User: The target is a GYD domain-containing protein from Devosia sp.: MPKYIALIHRTDQGRKTLKDGPARLDASKSLAAKFNCTLTDFYYTVGQYDQIAIIEAPDELSAAKCKSAVEAIGAIHMSQMRLFDVDEYRAIAAAI

The starting binder is a nanobody, numbered sequentially: QVQLVESGGGLVQPGGSLRLSCAASGFPLDLFNMGWFRQDPGKEREFVAALDLVNDTPAYADSVKGRFTISRDNAKNTLYLQMNNPKPEDTAVYYCARMLSLDIEKLTYYVDYWGQGTQVTVSS

In silico complex, binder last:
């Protein structure tokens, strides 16, 4: 199943309401499931980003719906990138 | 910006009816668990009704079952509470709420946004 990384910054509201974080993570998992996506990994970070997540989605449209729904919580903004594992990359490399 | 604005409150006779509205902005209302709560002066807010995000399944407090109906209109991004056969004990400020979690069987929830409230007064 296609995998995506979410690179996440908190909004001003997200920073002011850090205690809601665990409930927001649970809400994000529920929203992801609504669009056939699965949050497989999640980390709070120190550095350039505030959070990162790995998401499995059947296609780019599902991943985009998931991103939009989770952002509608109002606590984060994210950038998504499609991930290719080593085996997927071998198929790409063989075709060029 | 997330915003919830209630309207439709006022004075109603026992046995009459009243419909409350909650206009949501800044988010699609159908992506979240939504609920109605009420508060008597000097008391804590109490649960009235909710719609579950997953199934759009309604849940009601025992005191309002069979009399109140929760619904939503996704095209208008608006939540409703239809109050039929109101009683004097239903007099309260009614609040719209967005919930990050809701378990309708255990009746547990986590509210992240409240509306400003609308007064409902049922004449005695």
């Amino acid at each position: 199943m296609p995998k995506y990384i979410a690179l996440i910054h908190r909004t001003d509201q997200g920073r002011k309401t850090l205690k809601d974080g665990p409930a927001r993570l649970d809400a994000s998992k529920s929203l992801a499931a609504k669009f056939n996506c699965t949050l497989t990994d999640f980390y709070y970070t120190v550095g350039q980003y505030d959070q990162i997540a790995i998401i499995e989605a059947p296609d780019e449209l599902s991943a985009a719906k998931c991103k939009s729904a989770v952002e509608a919580i109002g606590a984060i903004h994210m950038s998504q990138m499609r991930l290719f594992d080593v085996d997927e990359y071998r198929a790409i490399a063989a075709a060029i | 910006q997330v915003q919830l604005v209630e309207s439709g409150g006022g004075l109603v006779q026992p046995g009459g009816s009243l419909r409350l509205s909650c206009a949501a902005s800044g988010f699609p209302l159908d992506l979240f668990n939504m609920g109605w709560f009420r508060q008597d002066p000097g008391k804590e807010r109490e649960f009235v009704a909710a719609l579950d995000l997953v199934n759009d399944t309604p849940a009601y407090a025992d005191s309002v079952k069979g009399r109140f109906t929760i619904s939503r209109d996704n095209a208008k991004n608006t939540l409703y509470l239809q109050m039929n056969n109101p009683k004097p004990e239903d007099t309260a400020v009614y609040y719209c709420a967005r919930m990050l979690s809701l378990d309708i069987e255990k009746l547990t929830y986590y509210v992240d946004y409240w509306g400003q409230g609308t007064q409902v007064t049922v004449s005695s």

Where do they meet?

Advisor: On a mostly helical surface. In the binder's CDR1, L31 packs on target K34, F35 and A69, and F32 on A72 and I73. From CDR3, R98, L100 and Y110 reach target D20, A23, R24, A27, A72 and I73. All structures and binding changes here are computed, not measured in a lab.

User: The first step is D112L+Y113K. These CDR3 residues graze target D20, and Q13 and I73, respectively. What happens?

Advisor: Predicted affinity falls sharply, and no reliable pose emerges. Removing a negative charge while adding a positive one may disturb the loop, but neither change is isolated.

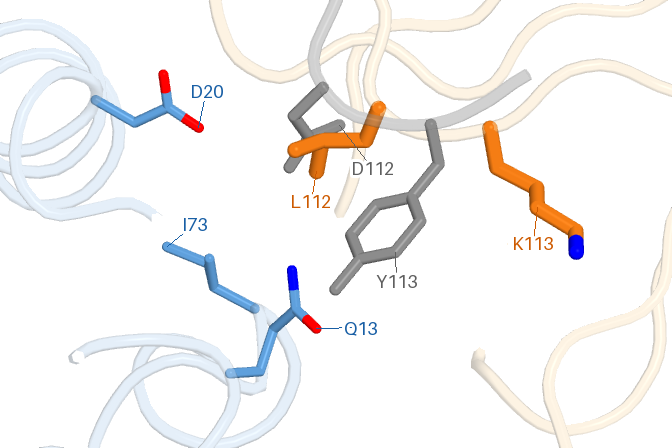
D112L+Y113K near target Q13, D20 and I73, with old side chains gray, new ones orange and target residues blue. Throughout, dashed lines are the polar contacts of just the one model drawn; a bond that most other predictions lack is treated as absent in the text.

User: What about L100G+Y113H? L100 rests on target A23, R24 and A27, while Y113 skims Q13 and I73.

Advisor: A large predicted loss, with the binder's placement uncertain. Glycine probably leaves that patch uncovered and loosens CDR3, though histidine may contribute.

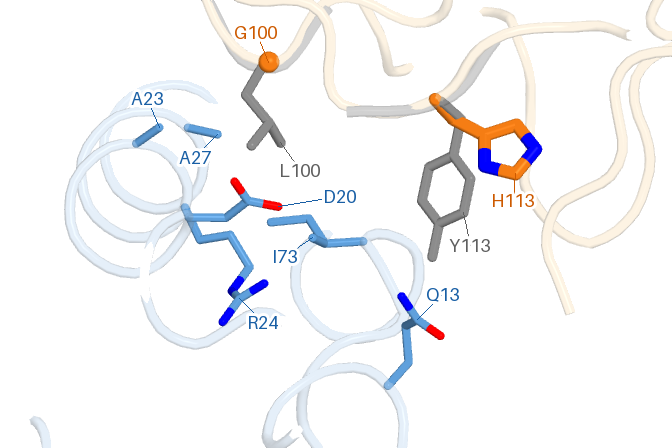
L100G+Y113H laid onto the incumbent's pose, near target Q13, A23, R24, A27 and I73.

User: And F32M+L100V? F32 covers target A72 and I73, and L100 covers A23, R24 and A27.

Advisor: Predicted binding is much weaker, with no dependable pose. Both replacements stay hydrophobic, so shape or reach may matter.

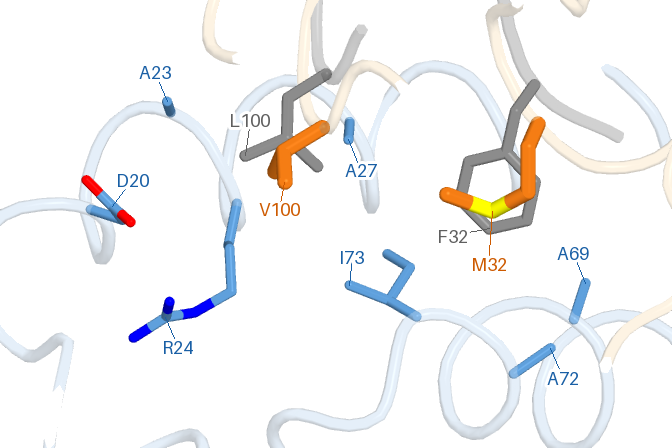
F32M+L100V near target A23, R24, A27, A72 and I73.

User: Y113L alone? The tyrosine has only glancing contact with target Q13 and I73.

Advisor: A predicted gain, making this the incumbent. L113 just brushes target Q13, while binder F27 now packs on target A72. The benefit may be indirect, with a smaller neighbour letting CDR1 settle.

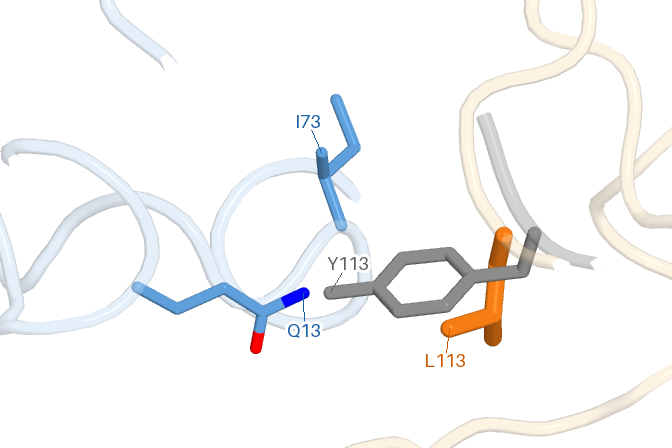
Y113L beside target Q13 and I73.

User: Next is L31F+R98E. Binder L31 now sits on target F35 and A69. R98 packs on I73 and hydrogen-bonds to the backbone of A72 and I73.

Advisor: Predicted affinity drops steeply, leaving no convincing pose. Glutamate cannot donate hydrogen bonds to backbone carbonyls as arginine can, a plausible cause, although the bulkier phenylalanine may share responsibility.

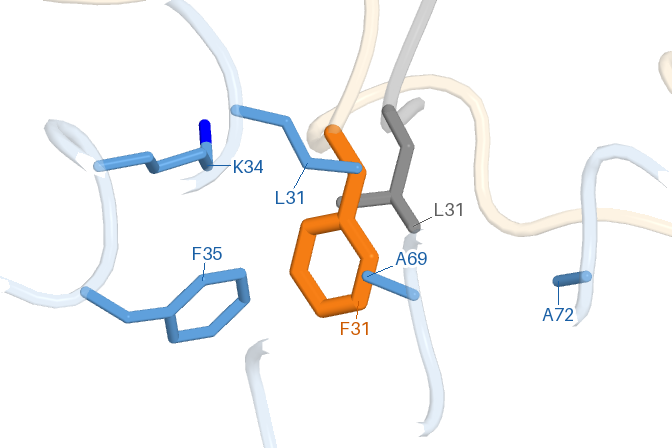
L31F among target L31, K34, F35, A69 and A72.

User: How does D30Q+L31W fare? Binder D30 grazes target K34, and binder L31 packs on F35 and A69.

Advisor: The predicted loss is large. Q30 makes no lasting contact, and W31 lies on target S68, A69 and A72, leaving F35. The ring may be too big, or the lost charge near K34 may matter.

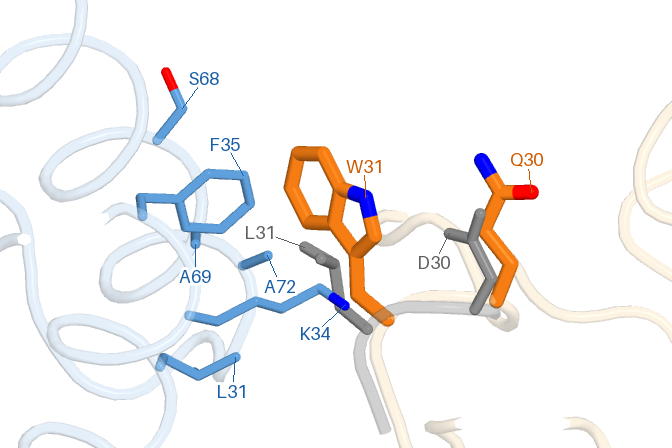
D30Q+L31W near target K34, F35, S68, A69 and A72.

User: L100K+Y110F? L100 lies against target A23, R24 and A27. Y110 packs on D20 and A23 and hydrogen-bonds to D20.

Advisor: Predicted binding is far weaker, and the pose is unresolved. Lysine would bring positive charge near target R24, and phenylalanine lacks tyrosine's hydrogen-bonding hydroxyl. Either could be costly.

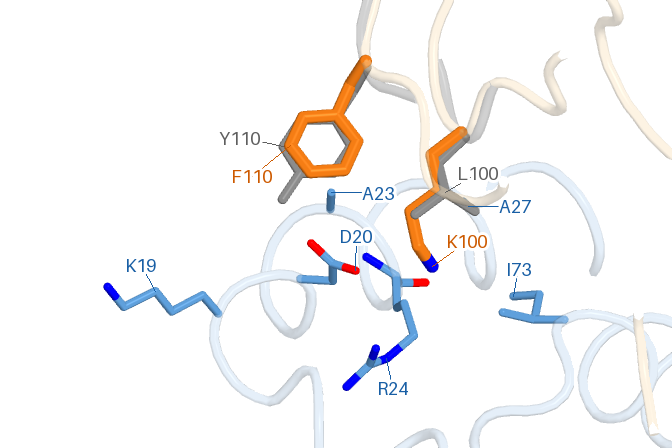
L100K+Y110F laid onto the incumbent's pose, near target D20, A23, R24 and A27.

User: What of L31Y+D112N? Binder L31 contacts target F35 and A69, while D112 lightly touches D20 and I73.

Advisor: Predicted affinity falls a long way. Y31 packs on target L31, F35, A69 and A72, N112 has no steady contact, and the pose shifts. Binder L53 gains target S30, L31 and K34, but binder F27, F32 and R98 all lose their hold on A72. The new contacts apparently do not compensate.

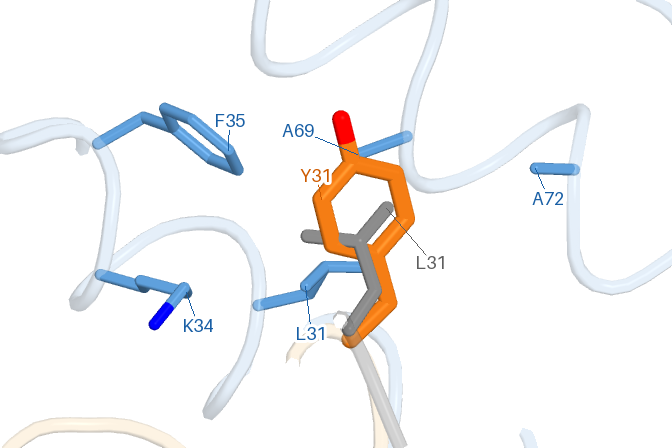
L31Y among target L31, K34, F35, A69 and A72.

User: Then F32L+L53Q. F32 packs on target A72 and I73, and L53, in CDR2, skims K34.

Advisor: Predicted binding is stronger, and both changes join the incumbent. L32 only brushes target A27 and I73, Q53 has no steady partner, and R98 loses its bond to A72. However, binder L31 gains packing on target L31, A72 and I73. Perhaps removing the ring lets it nestle in, though the changes cannot be credited separately.

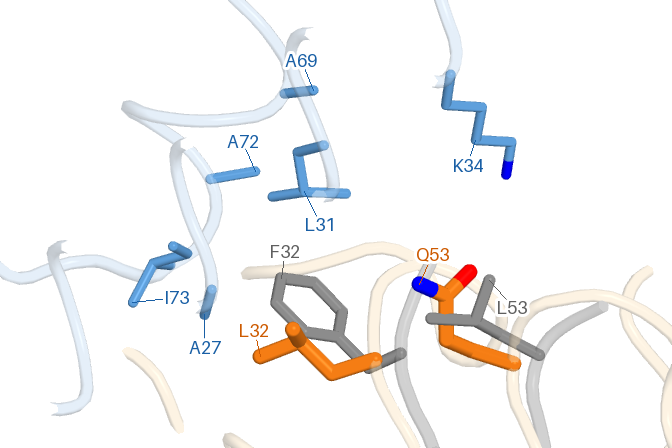
F32L+L53Q near target A27, L31, K34, A72 and I73.

User: D30L+R98M? D30 now has no steady target contact. R98 still packs on target I73 and bonds to its backbone.

Advisor: A large predicted loss, without a trustworthy pose. Methionine could pack but cannot supply that hydrogen bond. This fits the step containing R98E, though both include a second change.

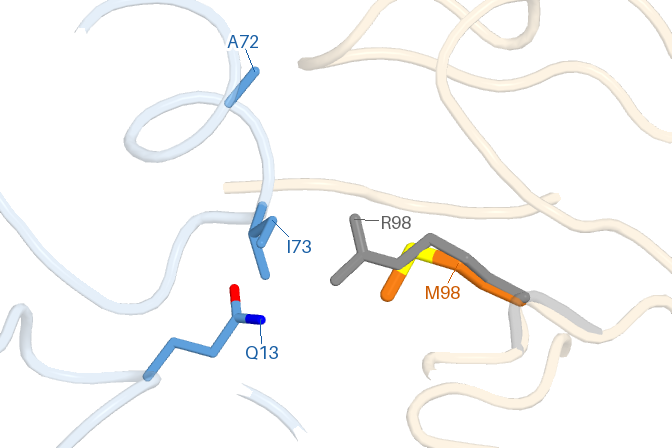
R98M laid onto the incumbent's pose, near target Q13, A72 and I73.

User: And P28R+Q53M? Binder P28 grazes target A72, and Q53 has no regular contact.

Advisor: Predicted affinity is much lower. R28 finds no steady partner. M53 packs on target S30 and L31, and both it and binder D30 form backbone hydrogen bonds with K34. Meanwhile binder L31 loses target L31, A72 and I73, which likely matters more. Losing proline may also loosen CDR1.

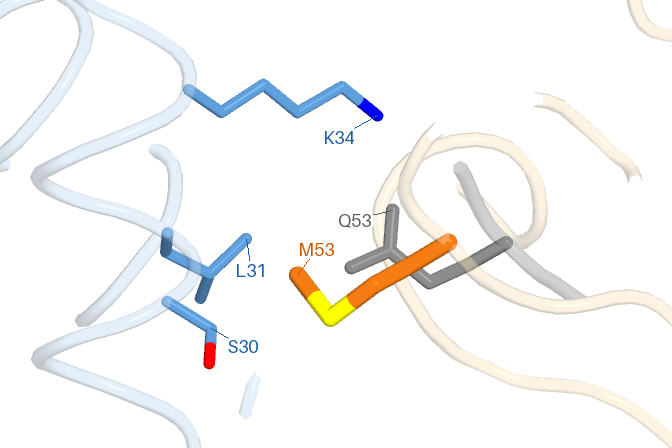
Q53M beside target S30, L31 and K34.

User: G26S+L31Y? Binder G26 skims target A72, and binder L31 packs on target L31, A69, A72 and I73.

Advisor: Predicted binding is weaker. S26 still skims A72, while Y31 keeps target L31, A69 and A72 but trades I73 for F35. Leucine seems to fit better than a ring, although serine's effect is not separated.

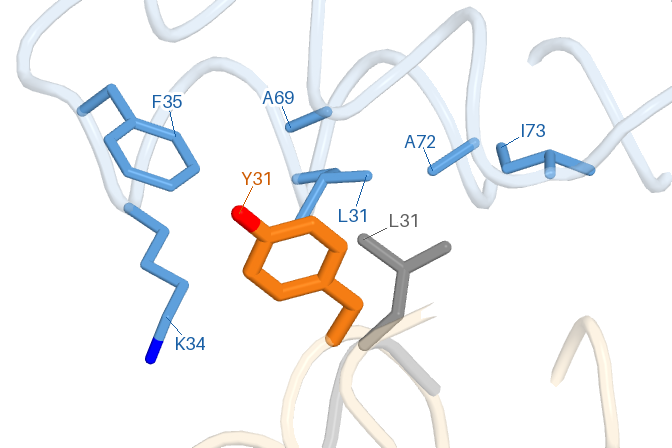
L31Y among target L31, F35, A69, A72 and I73.

User: What about L29I+S101R? Neither binder residue has a steady target contact.

Advisor: Predicted affinity rises, and the pair is carried forward. I29 still has no steady contact, but R101 packs on target A23 and forms a salt bridge with D26. That charge pairing is the likelier explanation, though an internal effect of I29 remains possible.

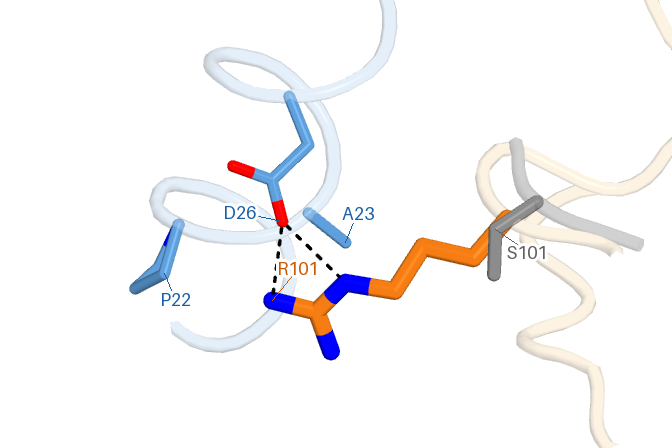
S101R beside target P22, A23 and D26.

User: Y110E alone? The tyrosine packs on target D20 and A23 and hydrogen-bonds to D20.

Advisor: Predicted binding weakens greatly, and no clear pose remains. Glutamate removes the ring and would put negative charge beside target D20, probably replacing attraction with repulsion.

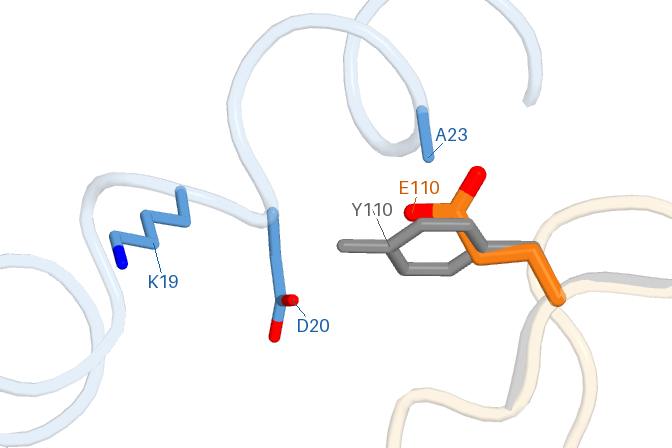
Y110E laid onto the incumbent's pose, near target K19, D20 and A23.

User: D112V? The aspartate only brushes target D20 and I73.

Advisor: The result is a large predicted loss, with no settled pose. Such faint contacts do not explain it. The aspartate may support CDR3's shape, which would also fit the steps containing D112L and D112N.

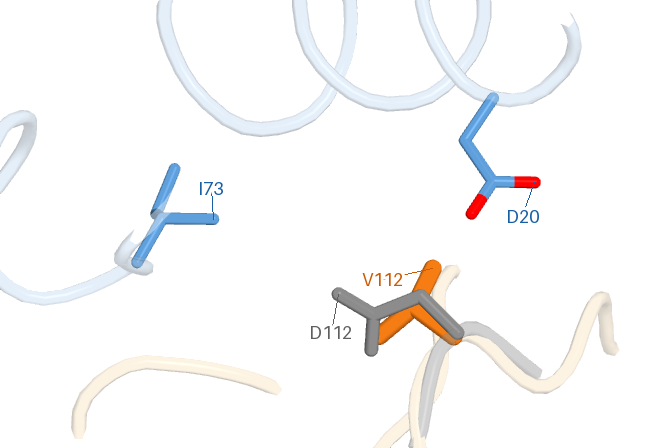
D112V laid onto the incumbent's pose, near target D20 and I73.

User: And L100V by itself, where leucine packs on target A23, R24 and A27?

Advisor: Predicted affinity falls steeply, and the pose is uncertain. Valine is shorter and branches nearer the backbone, so it probably cannot cover the patch. This change might alone account for the predicted loss with F32M+L100V.

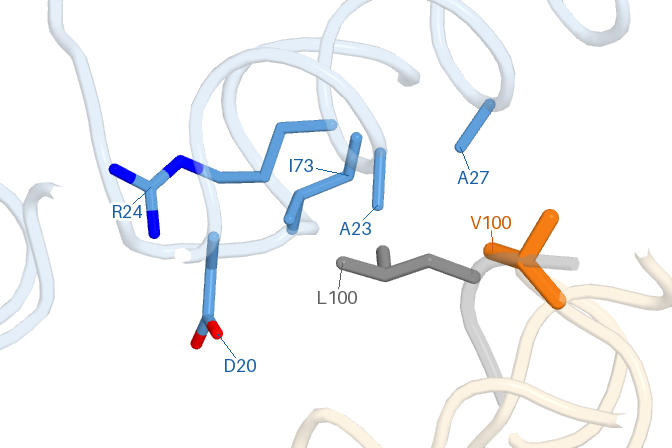
L100V laid onto the incumbent's pose, near target A23, R24 and A27.

User: Which design is best overall?

Advisor: The one carrying L29I+F32L+L53Q+S101R+Y113L. Its predicted binding is far stronger than the start's, with moderate confidence in the interface.

Its sequence is: QVQLVESGGGLVQPGGSLRLSCAASGFPIDLLNMGWFRQDPGKEREFVAALDQVNDTPAYADSVKGRFTISRDNAKNTLYLQMNNPKPEDTAVYYCARMLRLDIEKLTYYVDLWGQGTQVTVSS

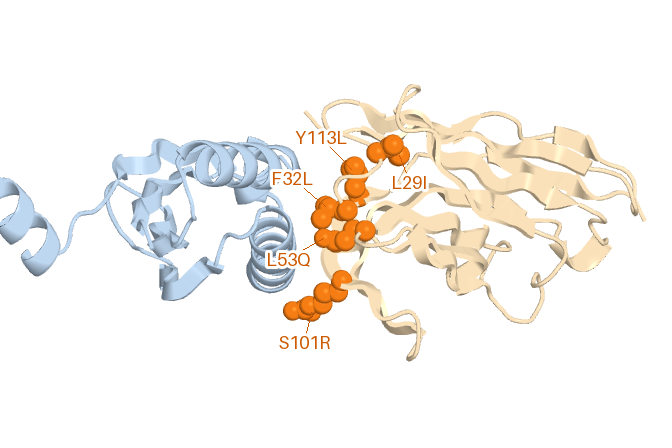
The final complex, with the target pale blue, the binder pale orange and side chains that differ from the start as orange spheres.

User: What does this target want from a binder?

Advisor: The predictions favor close hydrophobic packing with a few polar anchors. In the binder's CDR1, that means leucine at 31 against target L31, A69, A72 and I73, with F27 on A72. In CDR3, it means arginine at 98 bonding to target I73's backbone, leucine at 100 over A23, R24 and A27, arginine at 101 pairing with D26, and tyrosine at 110 bonding to D20. Leucine is also favored over the original rings at binder 113 and, less certainly, 32.

They disfavor shortening binder L100, putting an acid at 110, and replacing D112 despite its faint contacts. On evidence from paired changes only, they also disfavor aromatics at binder 31, replacing R98, and gaining contacts near target K34 at the expense of those around A72 and I73.